The target is a TIGR02391 family protein from an unclassified Pseudomonas.

Target sequence: MLRLKDIYPTTTQLCDAPLLDLSEAILQVLGSQLHGSQKAECAHNFLSNVLTDYDRSELAALACSEAWGWMYSNGFICQHPISDSPWMTLSRLGCKHYEQSTPLKSWVEDRQLPEELLHPSLRSAVLNLFKQEMFDTAVFEAFKTLEVSIRKAALLSDEWIGTKLTTHAFAPKIGPLTDKKAESGEQQALMQLMSGAIGSYKNPQSHRHVGLEASEAREMIIMASHLLGIVDSRRAT

Starting binder, a nanobody (VHH), numbered sequentially along its chain: QVQLVESGGGLVQVGGSLRLSCVVSGSVSPNSKMGWYRQAPGKRREMVADIFRNGFAKYAGSVKGRFTISRDNAKKTSYLQMNNVKPEDTGVYYCRLGFSDDYWGQGTQVTVSS

In silico complex, binder last:
Amino acid sequence: MLRLKDIYPTTTQLCDAPLLDLSEAILQVLGSQLHGSQKAECAHNFLSNVLTDYDRSELAALACSEAWGWMYSNGFICQHPISDSPWMTLSRLGCKHYEQSTPLKSWVEDRQLPEELLHPSLRSAVLNLFKQEMFDTAVFEAFKTLEVSIRKAALLSDEWIGTKLTTHAFAPKIGPLTDKKAESGEQQALMQLMSGAIGSYKNPQSHRHVGLEASEAREMIIMASHLLGIVDSRRAT
Amino acid sequence: QVQLVESGGGLVQVGGSLRLSCVVSGSVSPNSKMGWYRQAPGKRREMVADIFRNGFAKYAGSVKGRFTISRDNAKKTSYLQMNNVKPEDTGVYYCRLGFSDDYWGQGTQVTVSS
């Protein structure tokens, strides 16, 4: 069985630990005590033990309280299903993380989709789908949004869809969204980029990769955001 | 500056044994957790075993009973004893130290042949 002192032997080491390191350490301690059992723990008991073990340090107790709150807010610990409040246990996410020992930093980074990197049209429905871990749906909606934006910017009717739309909207020399001052090779390349993106990522049959992970979905959504920015630049022209 | 160097990888026959070593160098005091992770081609890196400074160890279900992790805190070294190896144990084995700002070794190849 693991104790927090087995990870941070001194008060200084605990207090200097970054939030995610301390949260991971506490999750490992809780996992070693609770995983595979009906046992429970609560914040008060845990923090009381921290005070006992770490020279009654209020700073150590605060650091652990912050980590406990972070784990609760992010769904790693939850109310015990059988015991009364205030008793808690590991969630299914907490159990999975304990078993896999995946670094919390990596988990956090994989779930990051910074709003400031997203085109405004993706900051509502698509971001919400991503936060709900509906990654396949979020990617589909991002590229659907791109298609709709292209159609609107090109002043084309609803009959224009898919790669037919992008091929027409960005057609070299004549497309309504074509930068006619660019070299013909650059005009061709952008048309091919837009058509490839819509053909590859908007069509459910061509995107049959089931169970997209957060990191891959994030990359695809950021790509759609960049392409939306290109469309915006042509609308203003 | 902390460095981790894995050694002991190579070719091993199915049912055979291999021992991996990871030496930690640098001015940083011993860490609370050392671990071994592996990555097969086209797959995600997965935990194999973790060991804490007090000797508490965890294992992936696929290796429990066959692999043993140990550590020598004085030498800043962790060991992975791989027994009764199977073809699915083939991959690059990485040493890990710590939690969030993780230190990783460069990896050592283990190949299980029949």

All structures and outcomes described here are computed predictions, and none has been measured.

## Design 1: F99Y

Following F99Y, the complex shows greatly impaired predicted binding. In the starting design, Phe99 of the binder's CDR3 rests against target Ile7, Asp21, Glu24, Ala25 and Gln28. With tyrosine there, the binder cannot be placed reliably on the target. The only addition is a hydroxyl, which suggests that the site lacks either room or a hydrogen-bond partner at the tip of the ring. The starting design remains the baseline.

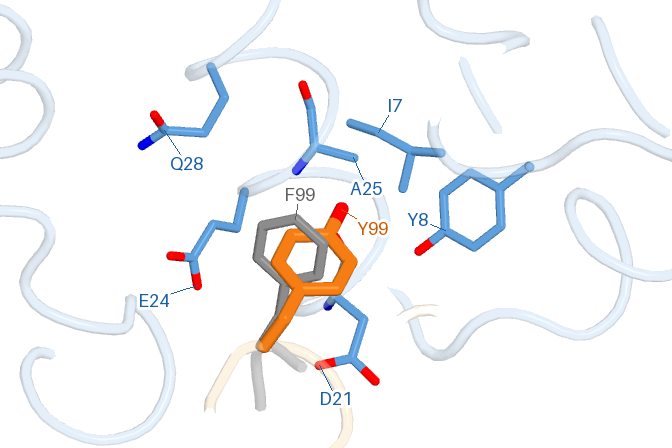
F99Y beside target Ile7, Asp21, Glu24 and Ala25, with the old side chain in gray, the new one in orange and target residues in blue. These views use one predicted model apiece and draw its polar contacts as dashes; the text counts only contacts that most of the models share.

## Design 2: N54Q+D101F

The predicted outcome of N54Q+D101F is a large loss of binding. In the baseline, Asn54 of CDR2 lies against target Asp6 and hydrogen-bonds to it, while Asp101 of CDR3 grazes target Lys105. The variant has no dependable binding mode. A longer amide may fit Asp6 poorly, and phenylalanine removes a negative charge near a lysine, but the two effects cannot be separated. Neither mutation is kept.

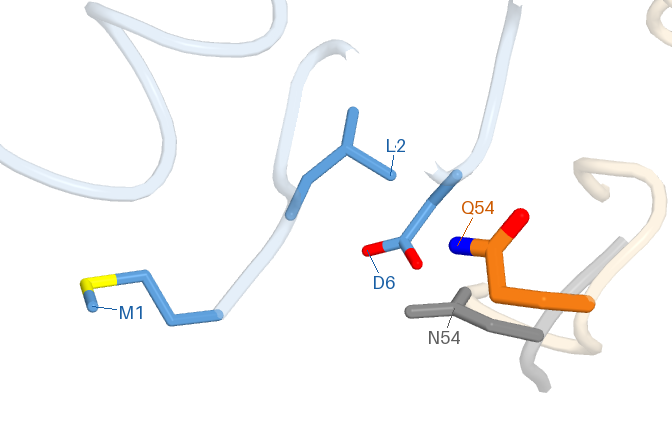
N54Q with target Met1, Leu2 and Asp6.

## Design 3: F52W

For F52W, the predicted effect on binding is favorable. Phe52 in CDR2 sits against target Leu2, Ile7 and Gln28, and tryptophan meets the same residues. Its larger ring plausibly covers this mostly nonpolar patch more fully, improving the fit without needing a new partner. This design becomes the baseline.

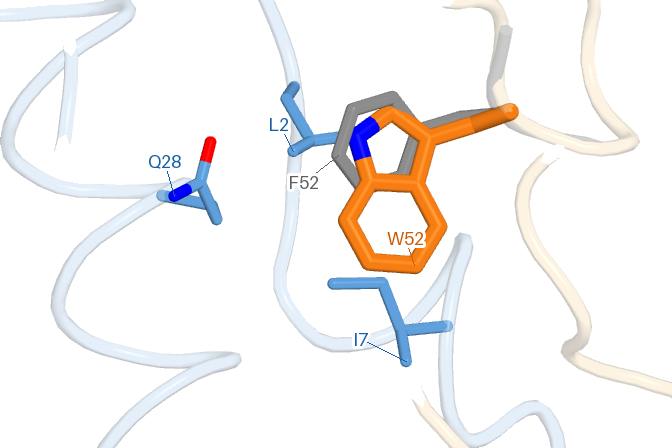
F52W with target Leu2, Ile7 and Gln28.

## Design 4: K33Y

Following K33Y, modelled binding is essentially unchanged. Lys33 in CDR1 forms a salt bridge with target Glu24 in the starting design, but in the current baseline it only brushes target Gln28 and Ser101. Tyrosine leans on Ser101 and hydrogen-bonds to its backbone, and the backbone of binder Met47 gains a hydrogen bond to target Gln100. These added contacts bring no clear benefit, so the baseline keeps lysine.

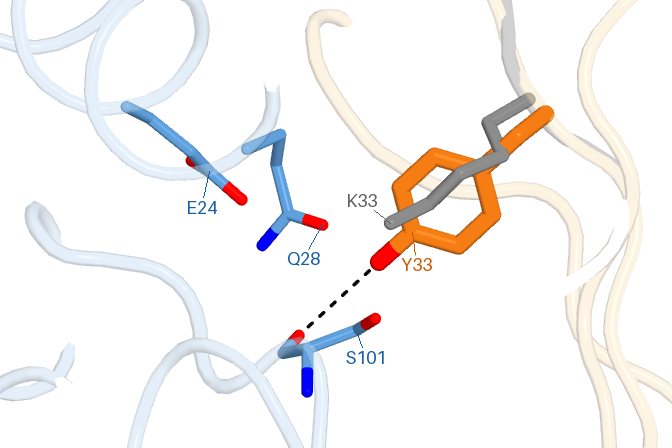
K33Y near target Glu24, Gln28 and Ser101.

## Design 5: N31D+F99Y

The computed outcome of N31D+F99Y is a severe loss of binding. Asn31 in CDR1 contacts target Ile7, while binder Phe99 lies among target Ile7, Tyr8, Asp21, Glu24 and Ala25. No trustworthy complex emerges for the variant. F99Y is damaging alone and is the likely cause, leaving the effect of a negative charge at position 31 unknown. Both mutations are dropped.

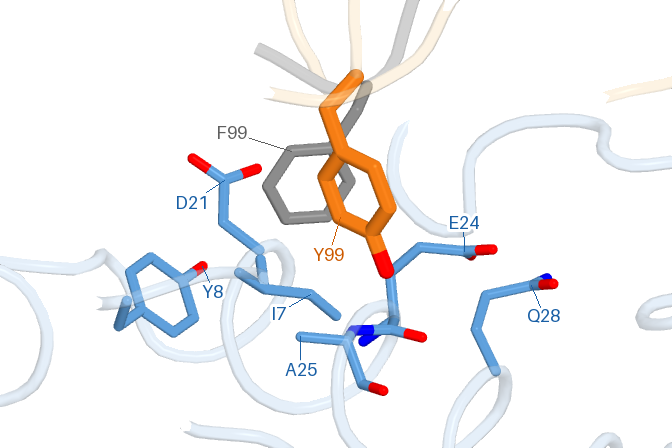
F99Y among target Ile7, Tyr8, Asp21, Glu24, Ala25 and Gln28.

## Design 6: D50Q+N54S+R96E

For D50Q+N54S+R96E, the call on predicted binding is strongly unfavorable. In CDR2, Gln50 preserves the hydrogen bond that Asp50 makes to target Ser101, whereas Ser54 still touches target Asp6 but no longer hydrogen-bonds to it. In CDR3, Arg96 bonds to the backbone of target Ser101, and Glu96 finds no lasting partner. The binder shifts, and its framework Met47 loses contact with target Gln100. Reversing the charge near target Glu24 may cause repulsion, although no mutation is isolated here. The baseline stands.

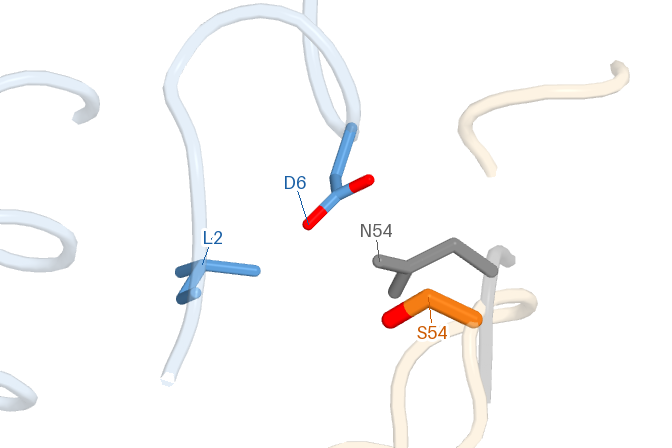
N54S beside target Leu2 and Asp6.

## Design 7: K33A

Following K33A, the complex shows impaired predicted binding. Alanine gives up the light contacts of binder Lys33 with target Gln28 and Ser101. Binder Phe99 also changes partners, gaining target Gln28 but losing Ile7 and Ala25. Since tyrosine is tolerated at position 33, a long side chain there may support the surrounding packing, whether charged or not. The mutation is not kept.

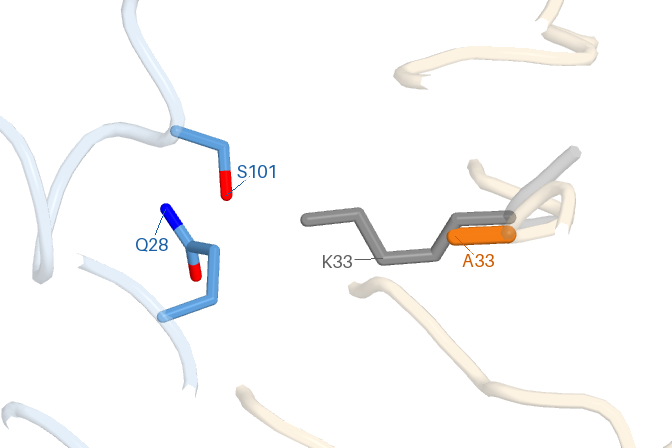
K33A with target Gln28 and Ser101.

## Design 8: F56L+K58G+F99Q

The expected outcome of F56L+K58G+F99Q is a large loss of binding. In CDR2, Phe56 covers target Met1, Leu2 and Ser32. Binder Lys58 lies along target Tyr98 and hydrogen-bonds to its backbone and to target Gln28 and Ser101. The variant yields no reliable placement. Glycine cannot make the lysine's bonds, leucine offers less surface, and glutamine puts a polar group beside target Ile7 and Ala25, so any of the three could contribute. All are discarded.

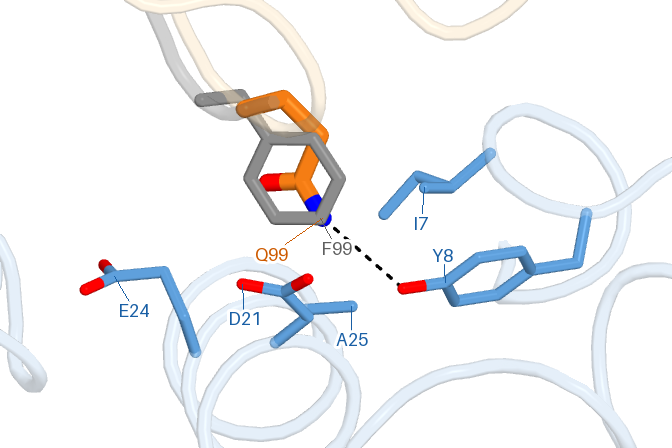
F99Q with target Ile7, Tyr8, Asp21, Glu24 and Ala25.

## Design 9: W52Y

For W52Y, the binding prediction is unfavorable. Tyrosine retains tryptophan's contacts with target Leu2 and Ile7 but loses Gln28. Elsewhere, binder Ser32 replaces Asn31 against target Ile7, binder Met47 meets target Ser101, and binder Arg96 gains a salt bridge with target Glu24. These gains apparently do not make up for the smaller ring, and Trp52 stays.

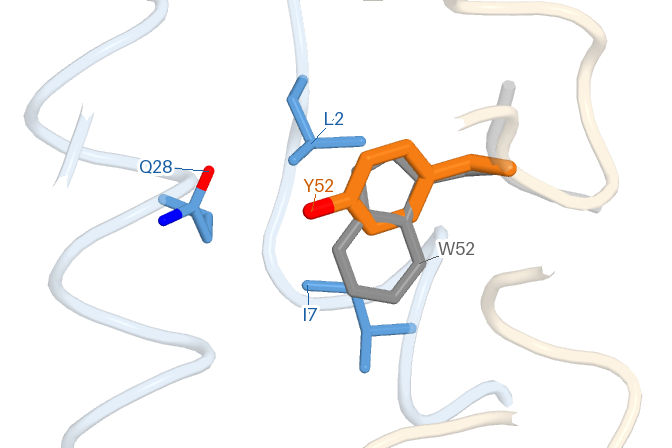
W52Y with target Leu2, Ile7 and Gln28.

## Design 10: P30N+K33Y+F99L

Following P30N+K33Y+F99L, the complex shows improved predicted binding. Pro30 in CDR1 has no stable partner, whereas Asn30 hydrogen-bonds to the backbone of target Ile7. Binder Tyr33, much like the lysine before it, only skims target Ser101. Binder Leu99 keeps target Glu24 and Ala25 from the wider patch covered by phenylalanine. Binder Arg96 gains its salt bridge with Glu24, and binder Asn31 leaves Ile7.

The new polar contacts may supply the gain while leucine preserves some nonpolar packing, but the credit cannot be assigned to one mutation. All three enter the baseline.

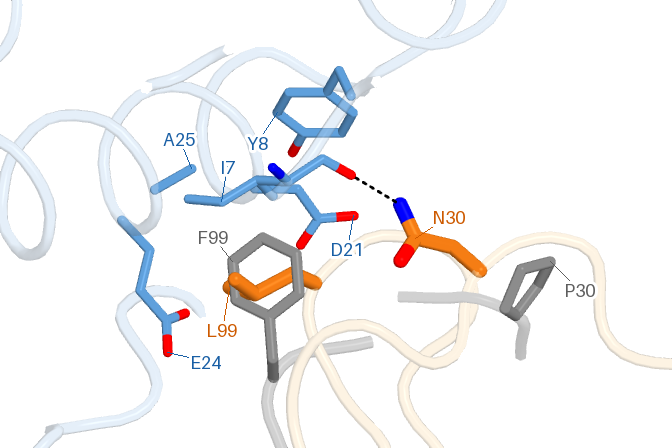
F99L and P30N with target Ile7, Tyr8, Asp21, Glu24 and Ala25.

## Design 11: S29P+W52F+R53T

The modelled outcome of S29P+W52F+R53T is a steep loss of binding. Position 29 in CDR1 stays in marginal contact with target Gln13, binder Phe52 meets the same residues as tryptophan, and position 53 in CDR2 has no consistent partner before or after. However, binder Asn30 loses its hydrogen bond to the backbone of target Ile7. Proline may constrain the loop beside Asn30, adding to the likely cost of undoing F52W. The baseline is retained.

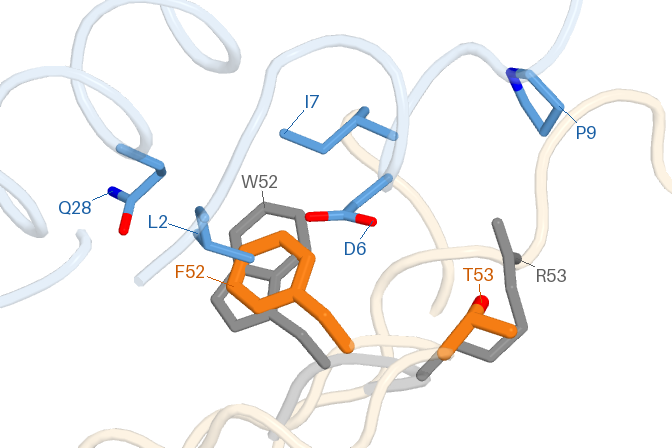
W52F and R53T with target Leu2, Asp6, Ile7, Pro9 and Gln28.

## Design 12: S32D+F56G+L99V

For S32D+F56G+L99V, the predicted effect on binding is strongly unfavorable. In the baseline, Ser32 of CDR1 touches target Ile7, Phe56 of CDR2 covers target Met1 and target Ser32, and binder Leu99 meets target Glu24 and Ala25. The variant cannot be positioned with confidence. Placing a charge by Ile7, removing a ring and shortening the leucine could each weaken nonpolar packing. None is carried forward.

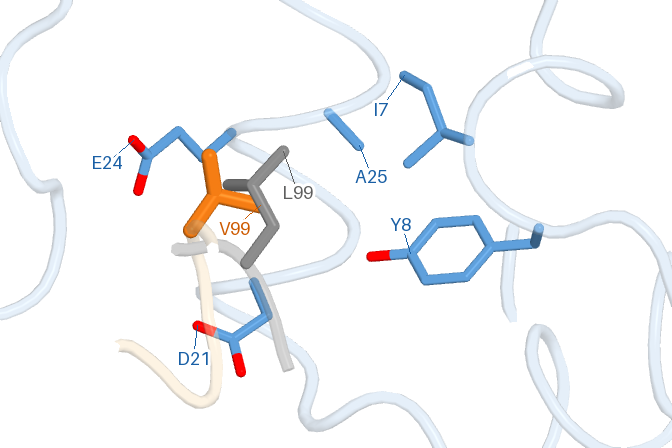
L99V laid onto the baseline's pose, with target Ile7, Asp21, Glu24 and Ala25.

## Design 13: Y33L+W52F

Following Y33L+W52F, computed binding is impaired. Binder Leu33 loses tyrosine's faint contact with target Ser101. Binder Phe52 still meets target Leu2, Ile7 and Gln28, and binder Leu99 gains contact with Ile7. The decline fits the earlier preference for tryptophan over phenylalanine, though Y33L may contribute. The baseline keeps Tyr33 and Trp52.

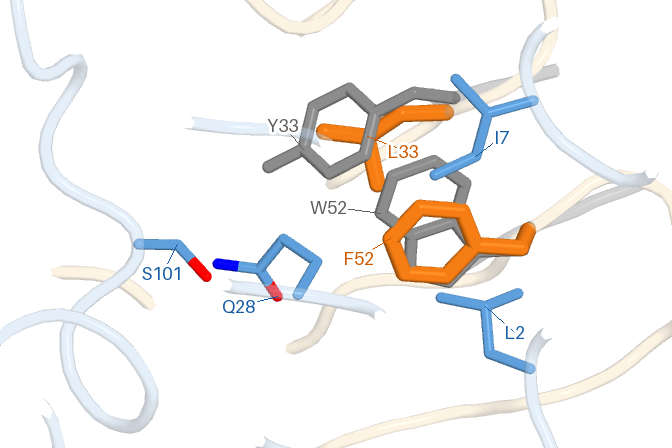
W52F and Y33L with target Leu2, Ile7, Gln28 and Ser101.

## Design 14: F56Y

The predicted outcome of F56Y is no real change in binding. Tyrosine keeps the ring against target Met1 and Ser32 and adds a hydrogen bond to target Tyr98. Unlike position 99, this site seems to accommodate a hydroxyl, although the new bond may only repay the cost of taking that group out of water. Phe56 remains in the baseline.

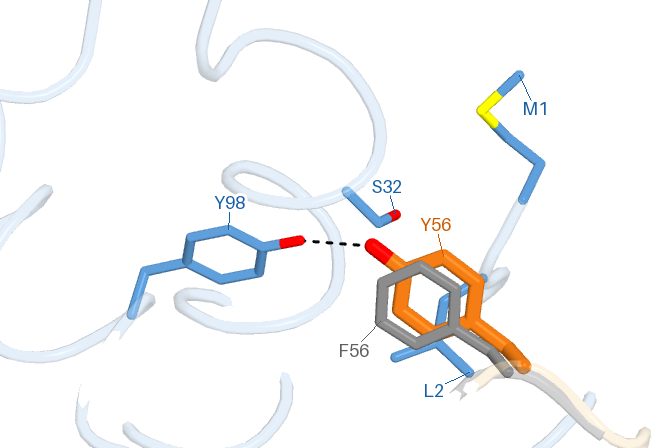
F56Y with target Met1, Leu2, Ser32 and Tyr98.

## Design 15: W52M

For W52M, the call on modelled binding is unfavorable. Methionine reaches target Leu2, Ile7 and Gln28 just as tryptophan does, so the contacts alone do not explain the decline. A thin, flexible chain probably fills the patch less well than a broad, rigid ring. Tryptophan is retained.

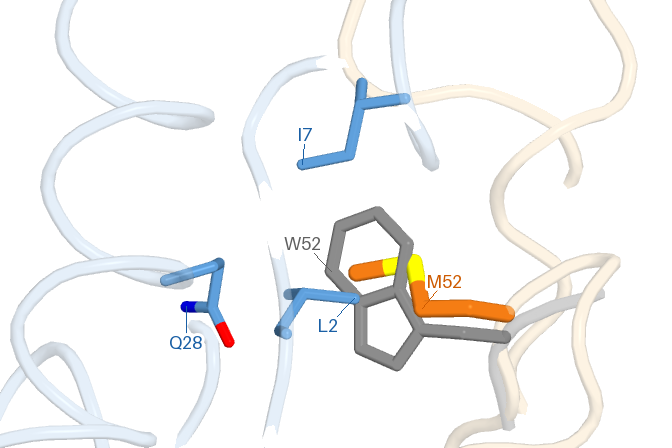
W52M with target Leu2, Ile7 and Gln28.

## Design 16: F56V+K58L+R96I

Following F56V+K58L+R96I, predicted binding is greatly impaired, and the binder's placement becomes uncertain. Valine offers target Met1 and Ser32 less surface than phenylalanine. Leucine cannot reproduce the hydrogen bonds from binder Lys58 to target Gln28, Ser101 and the Tyr98 backbone. Isoleucine cannot replace the salt bridge to target Glu24 made by binder Arg96, which also rests on target Pro103. Losing these polar anchors is a plausible cause, though the effects are not separable. The baseline is unchanged.

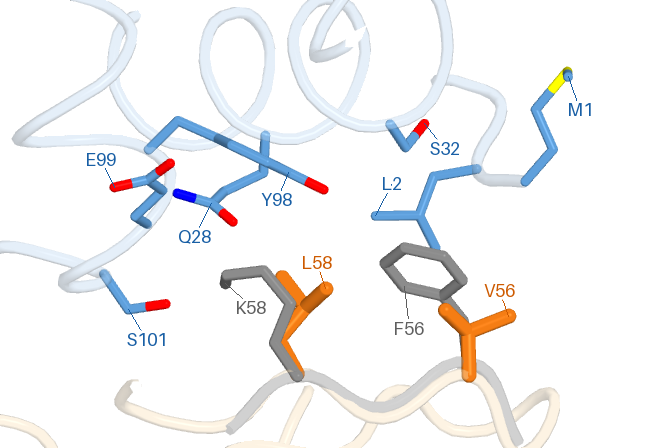
K58L and F56V laid onto the baseline's pose, with target Met1, Gln28, Ser32, Tyr98 and Ser101.

## Design 17: R53T+D102A

The computed outcome of R53T+D102A is a gain in binding. Arg53 in CDR2 has no lasting partner, whereas Thr53 hydrogen-bonds to the backbone of target Asp6. In CDR3, Ala102 gives up aspartate's slight contact with target Lys105. Nearby, binder Ser100 now settles against target Leu20 and forms hydrogen bonds with target Asp21, perhaps because the loop adjusts. Thr53 makes no such bond to Asp6 in Design 11, so its role appears to depend on context, and neither mutation can be credited alone. Both are kept.

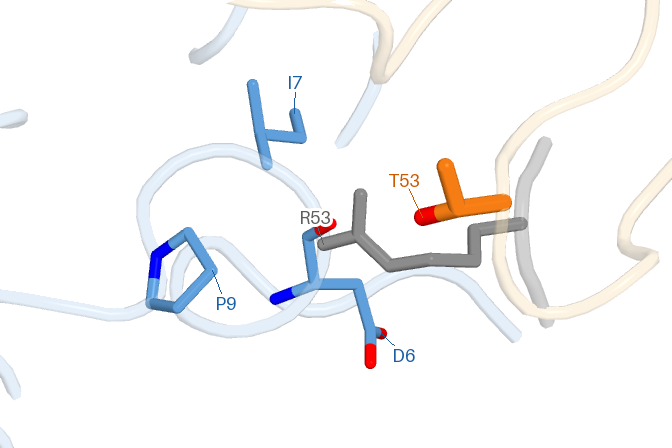
R53T with target Asp6, Ile7 and Pro9.

## Final design

The best design overall is Design 17, which carries P30N+K33Y+F52W+R53T+F99L+D102A. It is predicted to bind far better than the starting design, and its interface is modelled with confidence.

Final sequence: QVQLVESGGGLVQVGGSLRLSCVVSGSVSNNSYMGWYRQAPGKRREMVADIWTNGFAKYAGSVKGRFTISRDNAKKTSYLQMNNVKPEDTGVYYCRLGLSDAYWGQGTQVTVSS

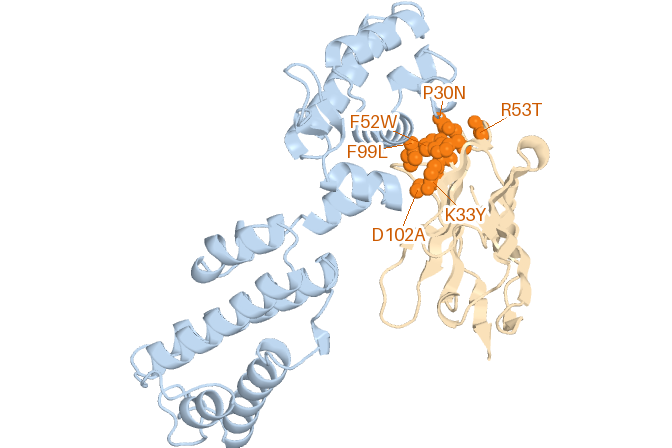
The whole final complex, with the target in pale blue, the binder in pale orange and the side chains that differ from the start as orange spheres.

## What this target wants from a binder

The predictions favor nonpolar packing at binder positions 52, 56 and 99. Position 52, against target Leu2, Ile7 and Gln28, does better with tryptophan than with phenylalanine, tyrosine or methionine. Position 56 accepts phenylalanine or tyrosine over target Met1 and Ser32. Position 99 suits leucine or phenylalanine against the target helix bearing Asp21, Glu24 and Ala25.

Around these, the favored designs keep their polar anchors. Binder Lys58 bonds to target Tyr98 and Ser101, Arg96 pairs with target Glu24, Asn54 bonds to target Asp6, and binder Tyr37 and Asp50 also hold target Ser101. In the final design, small polar side chains at binder positions 30, 53 and 100 bond to the target backbone at Ile7, Asp6 and Asp21 respectively. Salt bridges also join binder Arg44 to target Glu213 and binder Asp101 to target Lys105.

The predictions argue directly against tyrosine at 99, a smaller residue at 52, and alanine at 33, where lysine or tyrosine serves. They also disfavor removing the ring at 56, replacing Asn54, or losing the positive side chains at 58 and 96, although that evidence comes only from combined mutations.